User: How does a small protein grip a site made largely of exposed β-strands? Their backbone groups need hydrogen-bond partners, while the side chains around them mix greasy and charged surfaces. The target is a GNAT superfamily N-acetyltransferase from Acidobacteriaceae, and the binder is a 66-residue minibinder.

Target sequence: MDGLAIREAVASDVAAMLKLYELGDRASDEAFTLDEGVAHLEMMQRNPALRVYVACDGDVVVGTYELLIMENMAKRGRRSGIVEDVMVLPEYRGRGVGKAMMQDAMDRCSAAGCYKLTLSSNRMREGAHRFYDALGFTRHGYSFRVELD

Starting binder: RRRRYARFIFEDDLDKDGRLSEAGEARIRAILYKYAKRAGVSDEEFERRFKESLENSVVLTAKFKQ

Predicted complex (target, then binder):
Amino acid sequence: MDGLAIREAVASDVAAMLKLYELGDRASDEAFTLDEGVAHLEMMQRNPALRVYVACDGDVVVGTYELLIMENMAKRGRRSGIVEDVMVLPEYRGRGVGKAMMQDAMDRCSAAGCYKLTLSSNRMREGAHRFYDALGFTRHGYSFRVELD
Amino acid sequence: RRRRYARFIFEDDLDKDGRLSEAGEARIRAILYKYAKRAGVSDEEFERRFKESLENSVVLTAKFKQ
């Protein structure tokens, strides 16, 4: 999508980000208030390994994703990128926002010296696999959830 | 009421297409089943979640040449 800008999230984006998360499969009792969300973003940004990005069409936040760049002891310091919480406004789905965000994540990981970028999502339903295949992702493992309580 | 859970990522016992072998599936099932029973999850609910994960909850990886 032409004219799309992807940049680090700031406090003024939080209201739009929270709306994006509500459109996912998050239960309402897991939602932040605006003030809580702003404080939490500020806490996350104090960690240099974590970044939250927004995709913008002009002044409108249309998508978001989170990126963790993990240092590793066991790999002679080779880094790994991990993407979480990818969201796109429904009216912008199928218009290249997700592709742009994942290309942005791949570019950032490459620039940071990562040897791989991974993601896992319970939203990997029909159609999504072709999307990630076209971006150069391959299936490499399975993600399972186990309750602790 | 808040639930806590862990996410387990399994990269072993995969074929060259990155898919889980029959032996790998059995091994992973046995491991996860122990945790499910400890948490009080019914056999029926465990099987539902395990099937859903096999179908929908895959790890996708892009590897960089440098």

Expert: This binder pairs two strands with the target's: the first along target residues 142 to 148, the second between the stretches around Leu119 and His140. Its helices help cover target Phe144. All structures and binding outcomes here are computed by a predictive model, not measured.

Each mutant is compared with the reference, the best design so far. Changes are always in the binder, and residues numbered above 66 are the target's.

User: Is Leu32 to Ile, with Leu54 to Asp and Asn56 to Asp, an upgrade?

Expert: No, it's a large predicted downgrade. In the binder's helices, Leu32 and Leu54 cover target Phe144, and Leu54 also meets Tyr142, while Asn56 only grazes the target. The mutant has no reliable placement. Putting a charge against aromatic rings is a plausible cause.

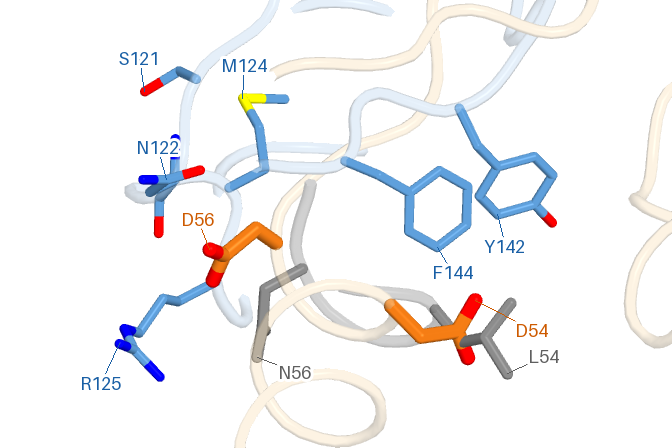
Asn56 to Asp and Leu54 to Asp near Asn122, Tyr142 and Phe144, with old side chains gray, new ones orange and target residues blue. In every panel, a dashed line is a polar contact in that particular model; the discussion ignores those that don't recur across predictions.

User: What is expected from Phe10 to Leu plus Leu14 to Met?

Expert: Binding is likely impaired, and the pose becomes uncertain. Phe10 pairs with the backbone of target Tyr142 and lies against Phe144; loop residue Leu14 touches His140 and Tyr142. Both replacements are greasy, so shape may matter here.

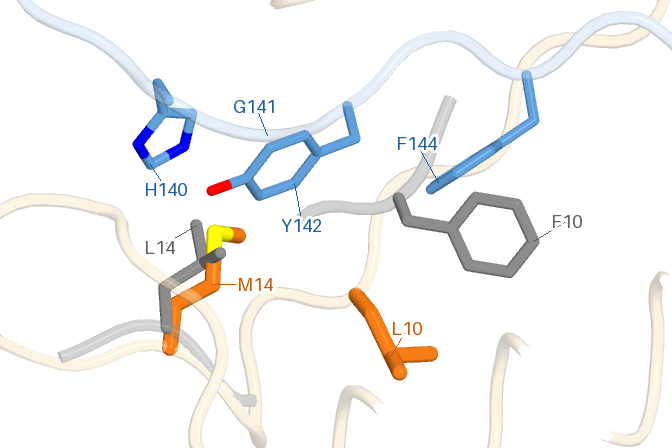
Leu14 to Met and Phe10 to Leu beside target His140, Tyr142 and Phe144.

User: Is binding preserved with Arg7 to Met and Tyr35 to Ile?

Expert: No, it's predicted to drop, with no dependable pose. First-strand Arg7 forms a salt bridge with target Glu84 and a hydrogen bond to Ser120, which methionine cannot replace. Isoleucine also removes the ring resting on Val146, so either change could be responsible.

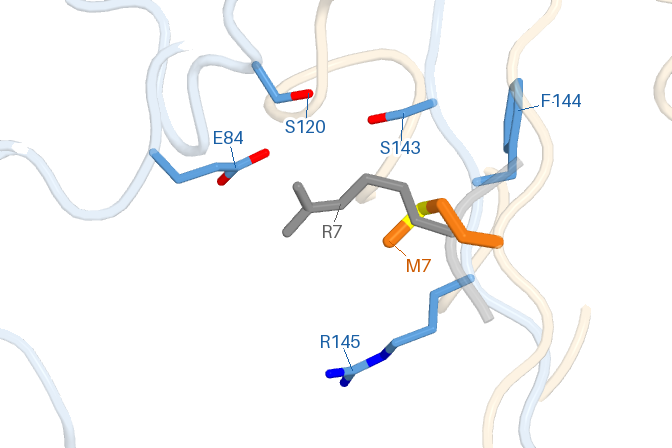
Arg7 to Met near target Glu84, Ser120 and Ser143.

User: Better, worse or a tie for Arg49 to Gln, Val58 to Ala and Leu60 to Lys?

Expert: Better, by prediction, and this becomes the reference. On the second strand, Leu60 sat among target Leu119, Met124, Tyr132 and Phe137. Lysine keeps much of that packing and adds a hydrogen bond to His129 and a salt bridge to Asp133, suiting a greasy pocket with a polar rim.

Position 58 leaves Tyr142 for Met124 and pairs with the Ser121 backbone. Gln49 trades a salt bridge with Glu147 for a hydrogen bond to its backbone. The three changes share the credit.

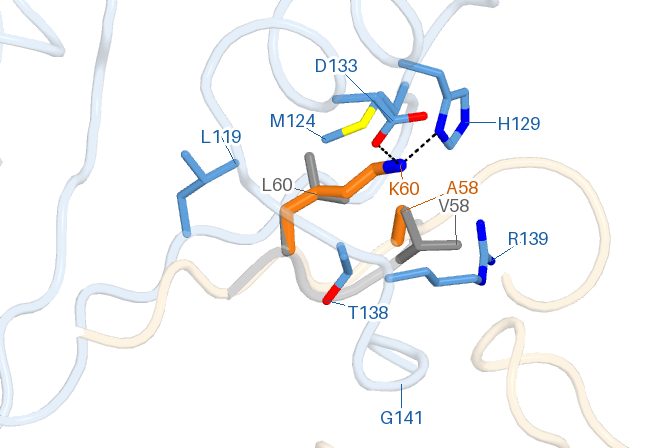
Leu60 to Lys and Val58 to Ala among target Leu119, Met124, His129 and Asp133.

User: With Ala58 to Val, Lys60 to Leu and Lys63 to Arg, is the complex more or less stable?

Expert: Much less stable in the model, with no trustworthy pose. Leucine cannot make Lys60's polar links to target His129 and Asp133, valine adds bulk near Met124, and Lys63 is peripheral. Yet the starting binder holds a pose with Val58 and Leu60, so context evidently matters.

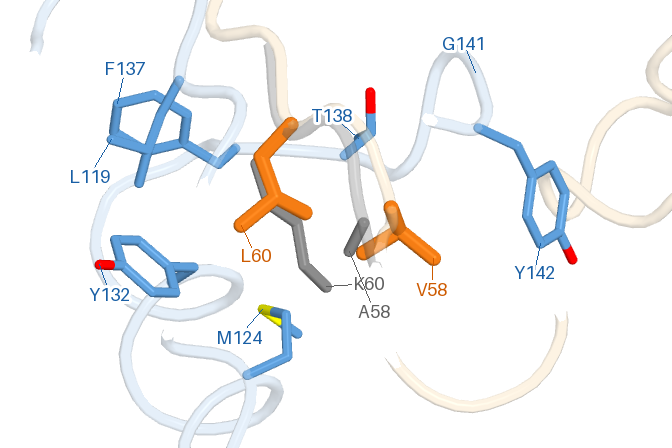
Lys60 to Leu and Ala58 to Val near target Leu119, Met124 and Phe137.

User: Is Arg19 to Lys with Val59 to Gln an upgrade?

Expert: No, a steep predicted downgrade that leaves the placement unresolved. Loop position 19 stays positive near target Arg139. Val59 seems the likelier cause: it pairs with the His140 and Gly141 backbone and nestles against Ser120, Tyr142 and Ser143, where a longer polar chain may fit poorly.

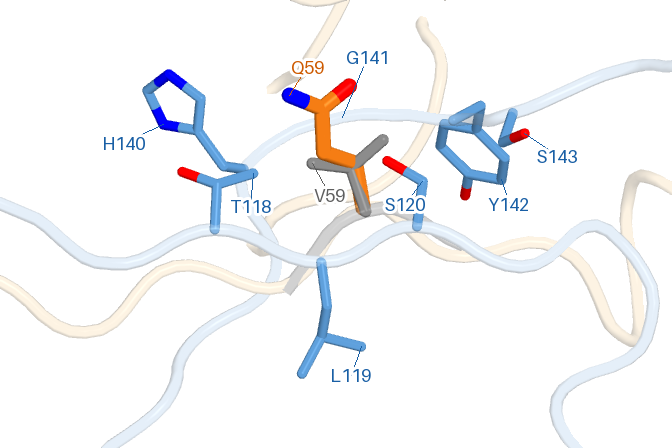
Val59 to Gln among target Ser120, Gly141, Tyr142 and Ser143.

User: What is the outlook for Ala58 to Val, Lys60 to Tyr and Lys63 to Arg?

Expert: Likely much impaired. Tyr60 occupies the pocket against target Leu119, Tyr132 and Phe137 but lacks lysine's bonds to His129 and Asp133. Val58 keeps the Ser121 pairing while leaving Met124, and Arg63 gains a hydrogen bond to His140. Filling the pocket is apparently not enough.

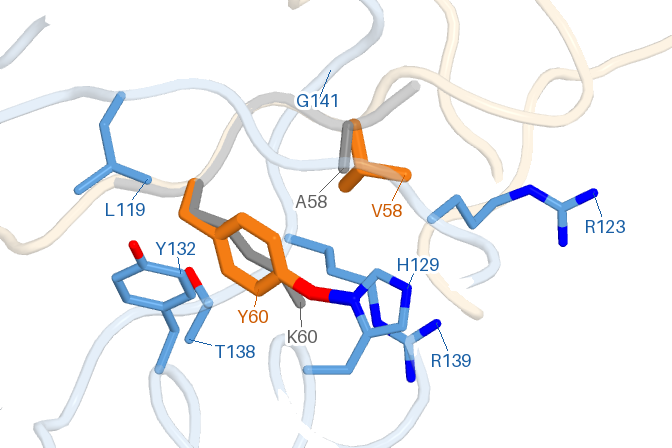
Lys60 to Tyr and Ala58 to Val near target Leu119, Arg123, His129 and Tyr132.

User: Does binding hold with Arg4 to Leu and Leu54 to Ile?

Expert: No, it's modelled as reduced. The first strand slips: position 4 pairs with target Val146 instead of Leu148, and binder Ala6 and Phe8 lose their backbone bonds to Val146 and Phe144. Ile54 keeps Phe144 but loses Tyr142.

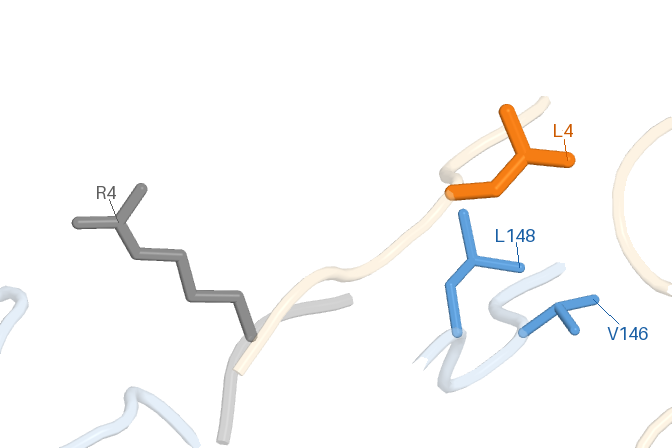
Arg4 to Leu beside target Val146 and Leu148.

User: How would you tag Ile28 to Ser with Phe64 to Tyr?

Expert: Far worse, as predicted. Ser28 still touches target Phe144, though with less greasy surface. Tyr64 stays in phenylalanine's pocket by Met106, Cys109 and Leu117, even adding a hydrogen bond to the Met106 backbone. The contacts don't readily explain so large a drop.

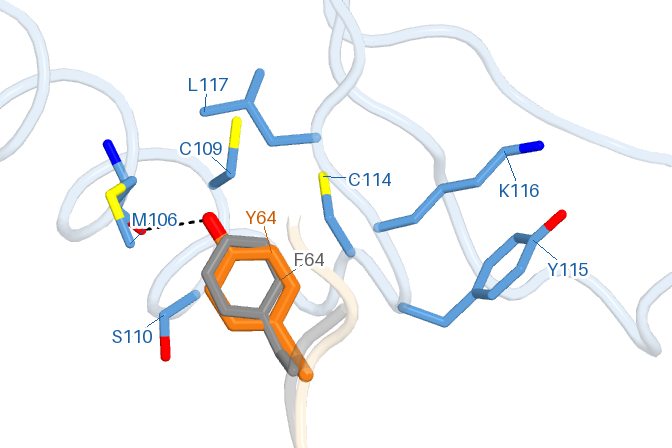
Phe64 to Tyr among target Met106, Cys109, Tyr115 and Leu117.

User: Would Ala6 to Leu and Ala58 to Leu make the complex more or less stable?

Expert: Far less stable, the model suggests, and it finds no convincing pose. Both alanines pair with target backbone, Ala6 at Val146 and Ala58 at Ser121. Leucine may crowd one or both pairings.

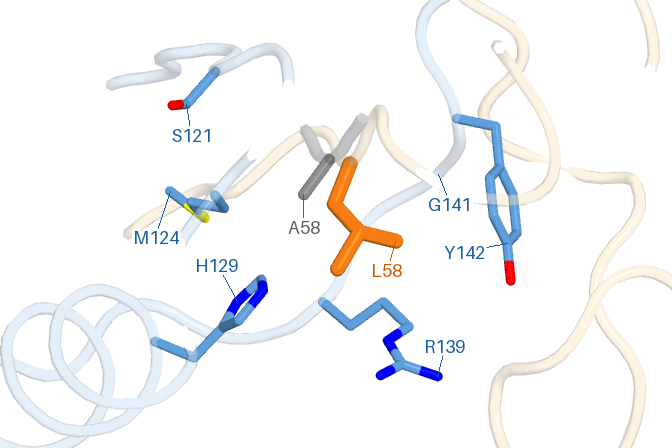
Ala58 to Leu near target Ser121, Met124 and Arg139.

User: Is Val59 to Asp plus Lys60 to Leu an upgrade?

Expert: No, it's a major predicted downgrade, without a settled pose. Aspartate puts a charge into valine's snug position by target Gly141 and Tyr142 and favors strands less, while leucine gives up the link to Asp133. Either could unsettle the second strand.

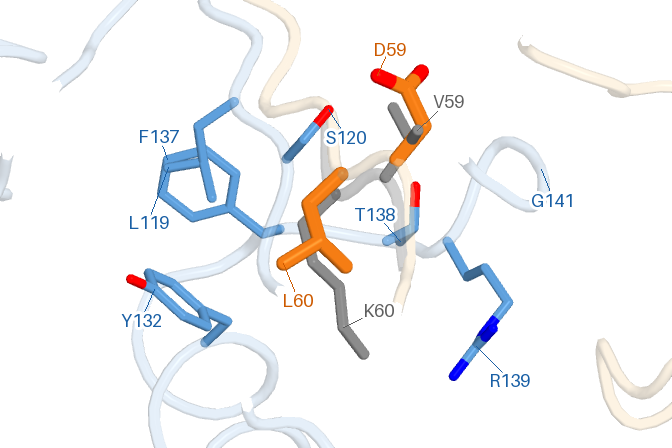
Lys60 to Leu and Val59 to Asp near target Leu119, Ser120, Phe137 and Gly141.

User: What should I expect from Arg4 to Ile and Ser57 to Arg?

Expert: Likely weaker binding. Position 4 again slides from target Leu148 to Val146, and Ala6 moves to Phe144. Both greasy replacements at 4 accompany this slip, hinting that they favor another strand alignment. Loop residue Arg57 meets Tyr142 but loses serine's contacts with Asn122 and Ser143.

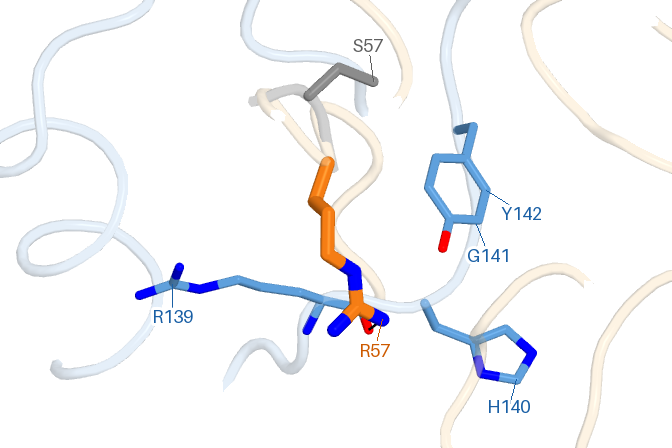
Ser57 to Arg beside target Arg139 and Tyr142.

User: Is binding preserved with Ile9 to Phe and Glu45 to Arg?

Expert: No, it's predicted to fall sharply. Phe9 rests on target Ser143, which isoleucine only brushed. Arg45 removes a like-charge pairing with Glu147 and bonds to the backbone of Glu147 and Asp149. Binder Val59 loses Tyr142, but these mostly favorable-looking contacts leave the result unexplained.

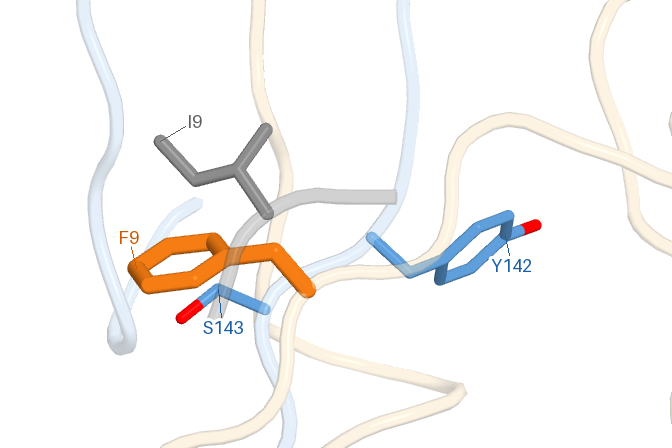
Ile9 to Phe beside target Tyr142 and Ser143.

User: Better, worse or a tie for Leu14 to Tyr, Leu20 to Tyr and Phe64 to Val?

Expert: Much worse in the prediction, with no credible placement. Both loop leucines lie against target Tyr142, where tyrosines may be too bulky. Valine probably underfills Phe64's pocket by Met106 and Leu117.

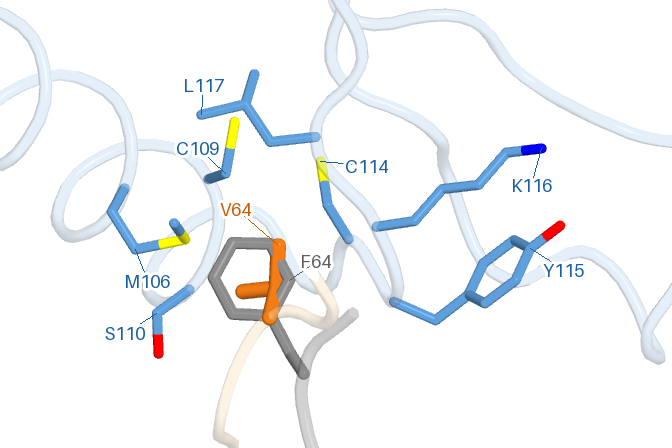
Phe64 to Val among target Met106, Cys109 and Leu117.

User: What happens to stability with Gly18 to Ile, Leu20 to Tyr and Gln49 to Asn?

Expert: The modelled complex is far less stable. Tyr20 makes no lasting contact where leucine met target Tyr142 and Phe144, and binder Leu14 also leaves Tyr142. Ile18 stays marginal, and the shorter Asn49 loses Glu147. Less cover over those rings may contribute.

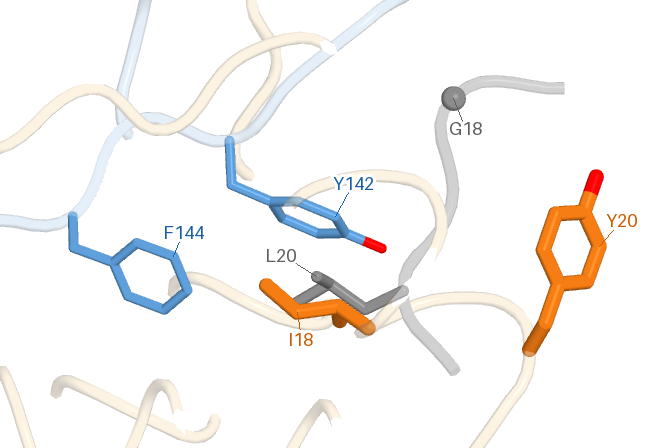
Leu20 to Tyr and Gly18 to Ile near target Tyr142 and Phe144.

User: Is Ser57 to Gly with Lys63 to Arg an upgrade?

Expert: Yes, a predicted upgrade, and both changes carry forward. Gly57 gives up serine's packing on target Asn122 and Ser143 but bonds backbone to backbone with Ser143. Binder Asn56 and Leu20 gain hydrogen bonds to Arg123 and Tyr142. Glycine's flexibility may help the loop settle, though Arg63, which only skims the target, is not ruled out.

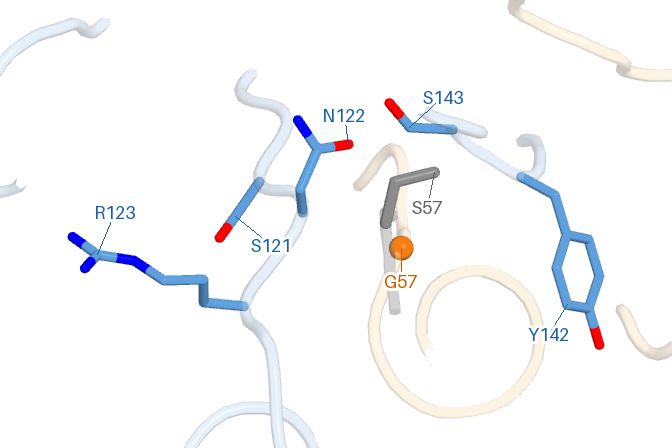
Ser57 to Gly near target Asn122, Arg123 and Ser143.

User: What is expected of Leu32 to Asn plus Arg63 to Trp?

Expert: Binding is likely much impaired, and the pose is uncertain. Asparagine puts a polar group where Leu32 covers target Phe144, and may disturb the binder's core. Tryptophan adds bulk at a lightly engaged position near Lys116. Their effects can't be separated.

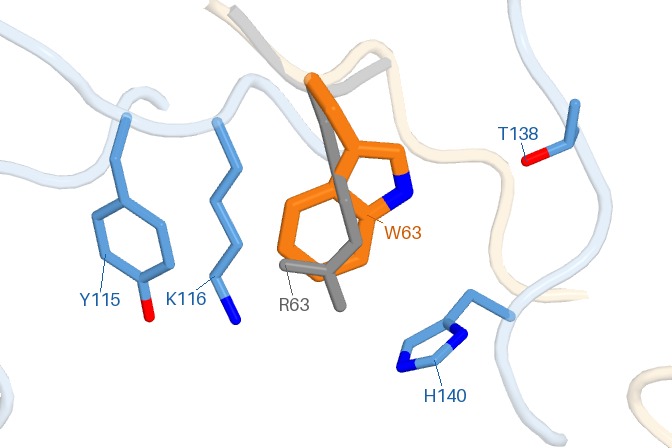
Arg63 to Trp near target Tyr115, Lys116 and His140.

User: Does binding survive Gln49 to Glu and Lys60 to Gln?

Expert: It's predicted to be greatly reduced. Glu49 swaps target Glu147 for a salt bridge with Arg145. Gln60 retains the Leu119 pairing but loses Met124, His129 and Asp133. That suggests lysine's reach and charge matter beyond simple polarity.

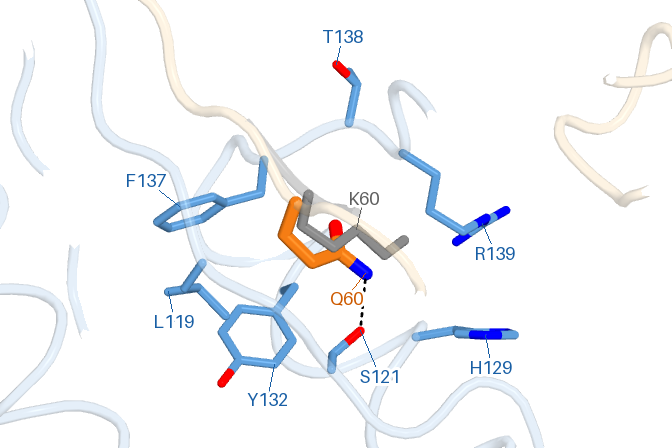
Lys60 to Gln among target Leu119, His129, Tyr132 and Phe137.

User: How would you tag Arg7 to Lys with Tyr35 to Phe?

Expert: Better, according to the model, so both are kept. Lys7 retains the hydrogen bond to target Ser120 and drops the one to Ser143. Phe35 covers Val146 and Leu148 as tyrosine did. Shedding a hydroxyl may suit that greasy patch, but no new contact explains the gain.

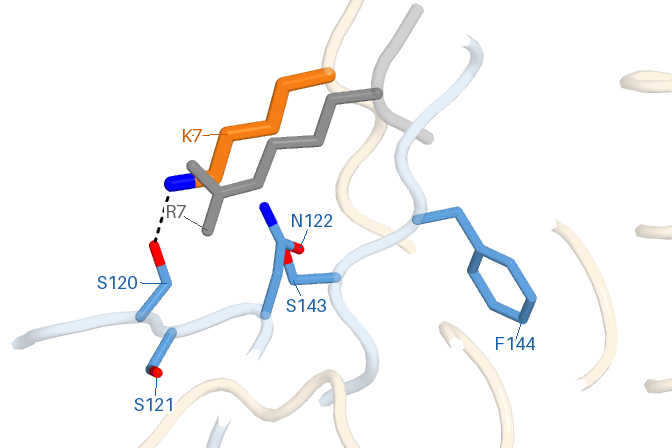
Arg7 to Lys near target Ser120 and Ser143.

User: Which design is best overall, and what does this target want?

Expert: The best carries Lys7, Phe35, Gln49, Gly57, Ala58, Lys60 and Arg63. It has a confidently modelled interface and is predicted to bind far better than the start.

Final binder: RRRRYAKFIFEDDLDKDGRLSEAGEARIRAILYKFAKRAGVSDEEFERQFKESLENGAVKTARFKQ

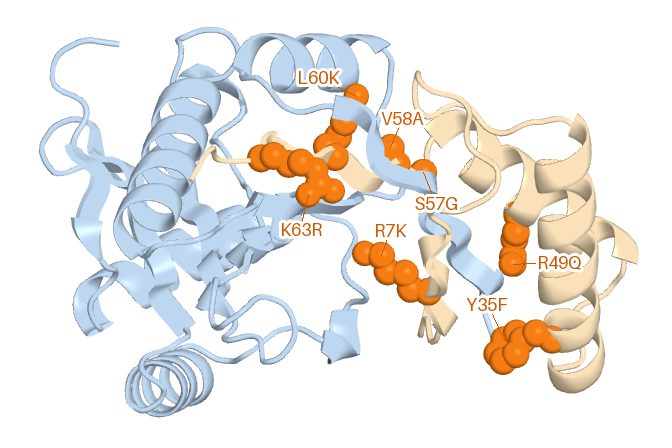
The whole final complex, target pale blue and binder pale orange, with side chains that differ from the start as orange spheres.

The predictions favor two well-aligned strands, with binder residues 4 to 10 and 58 to 64 pairing with target backbone. They favor greasy cover for target Tyr142, Phe144 and Val146, supplied by binder Phe8, Phe10, Leu14, Leu20, Ile28, Leu32, Phe35, Phe50 and Leu54. Phe64 fills the pocket by Met106, and Lys60 reaches past Leu119 to His129 and Asp133.

They also favor small residues at 6, 57 and 58, valine at 59, glutamine at 49 and a hydrogen-bonding, positive side chain at 7. They disfavor greasy residues at 4, tyrosine at 20, replacing Lys60, and polar groups at 28, 32, 54 or 59. Since every mutant combines changes, each single-position preference remains an inference.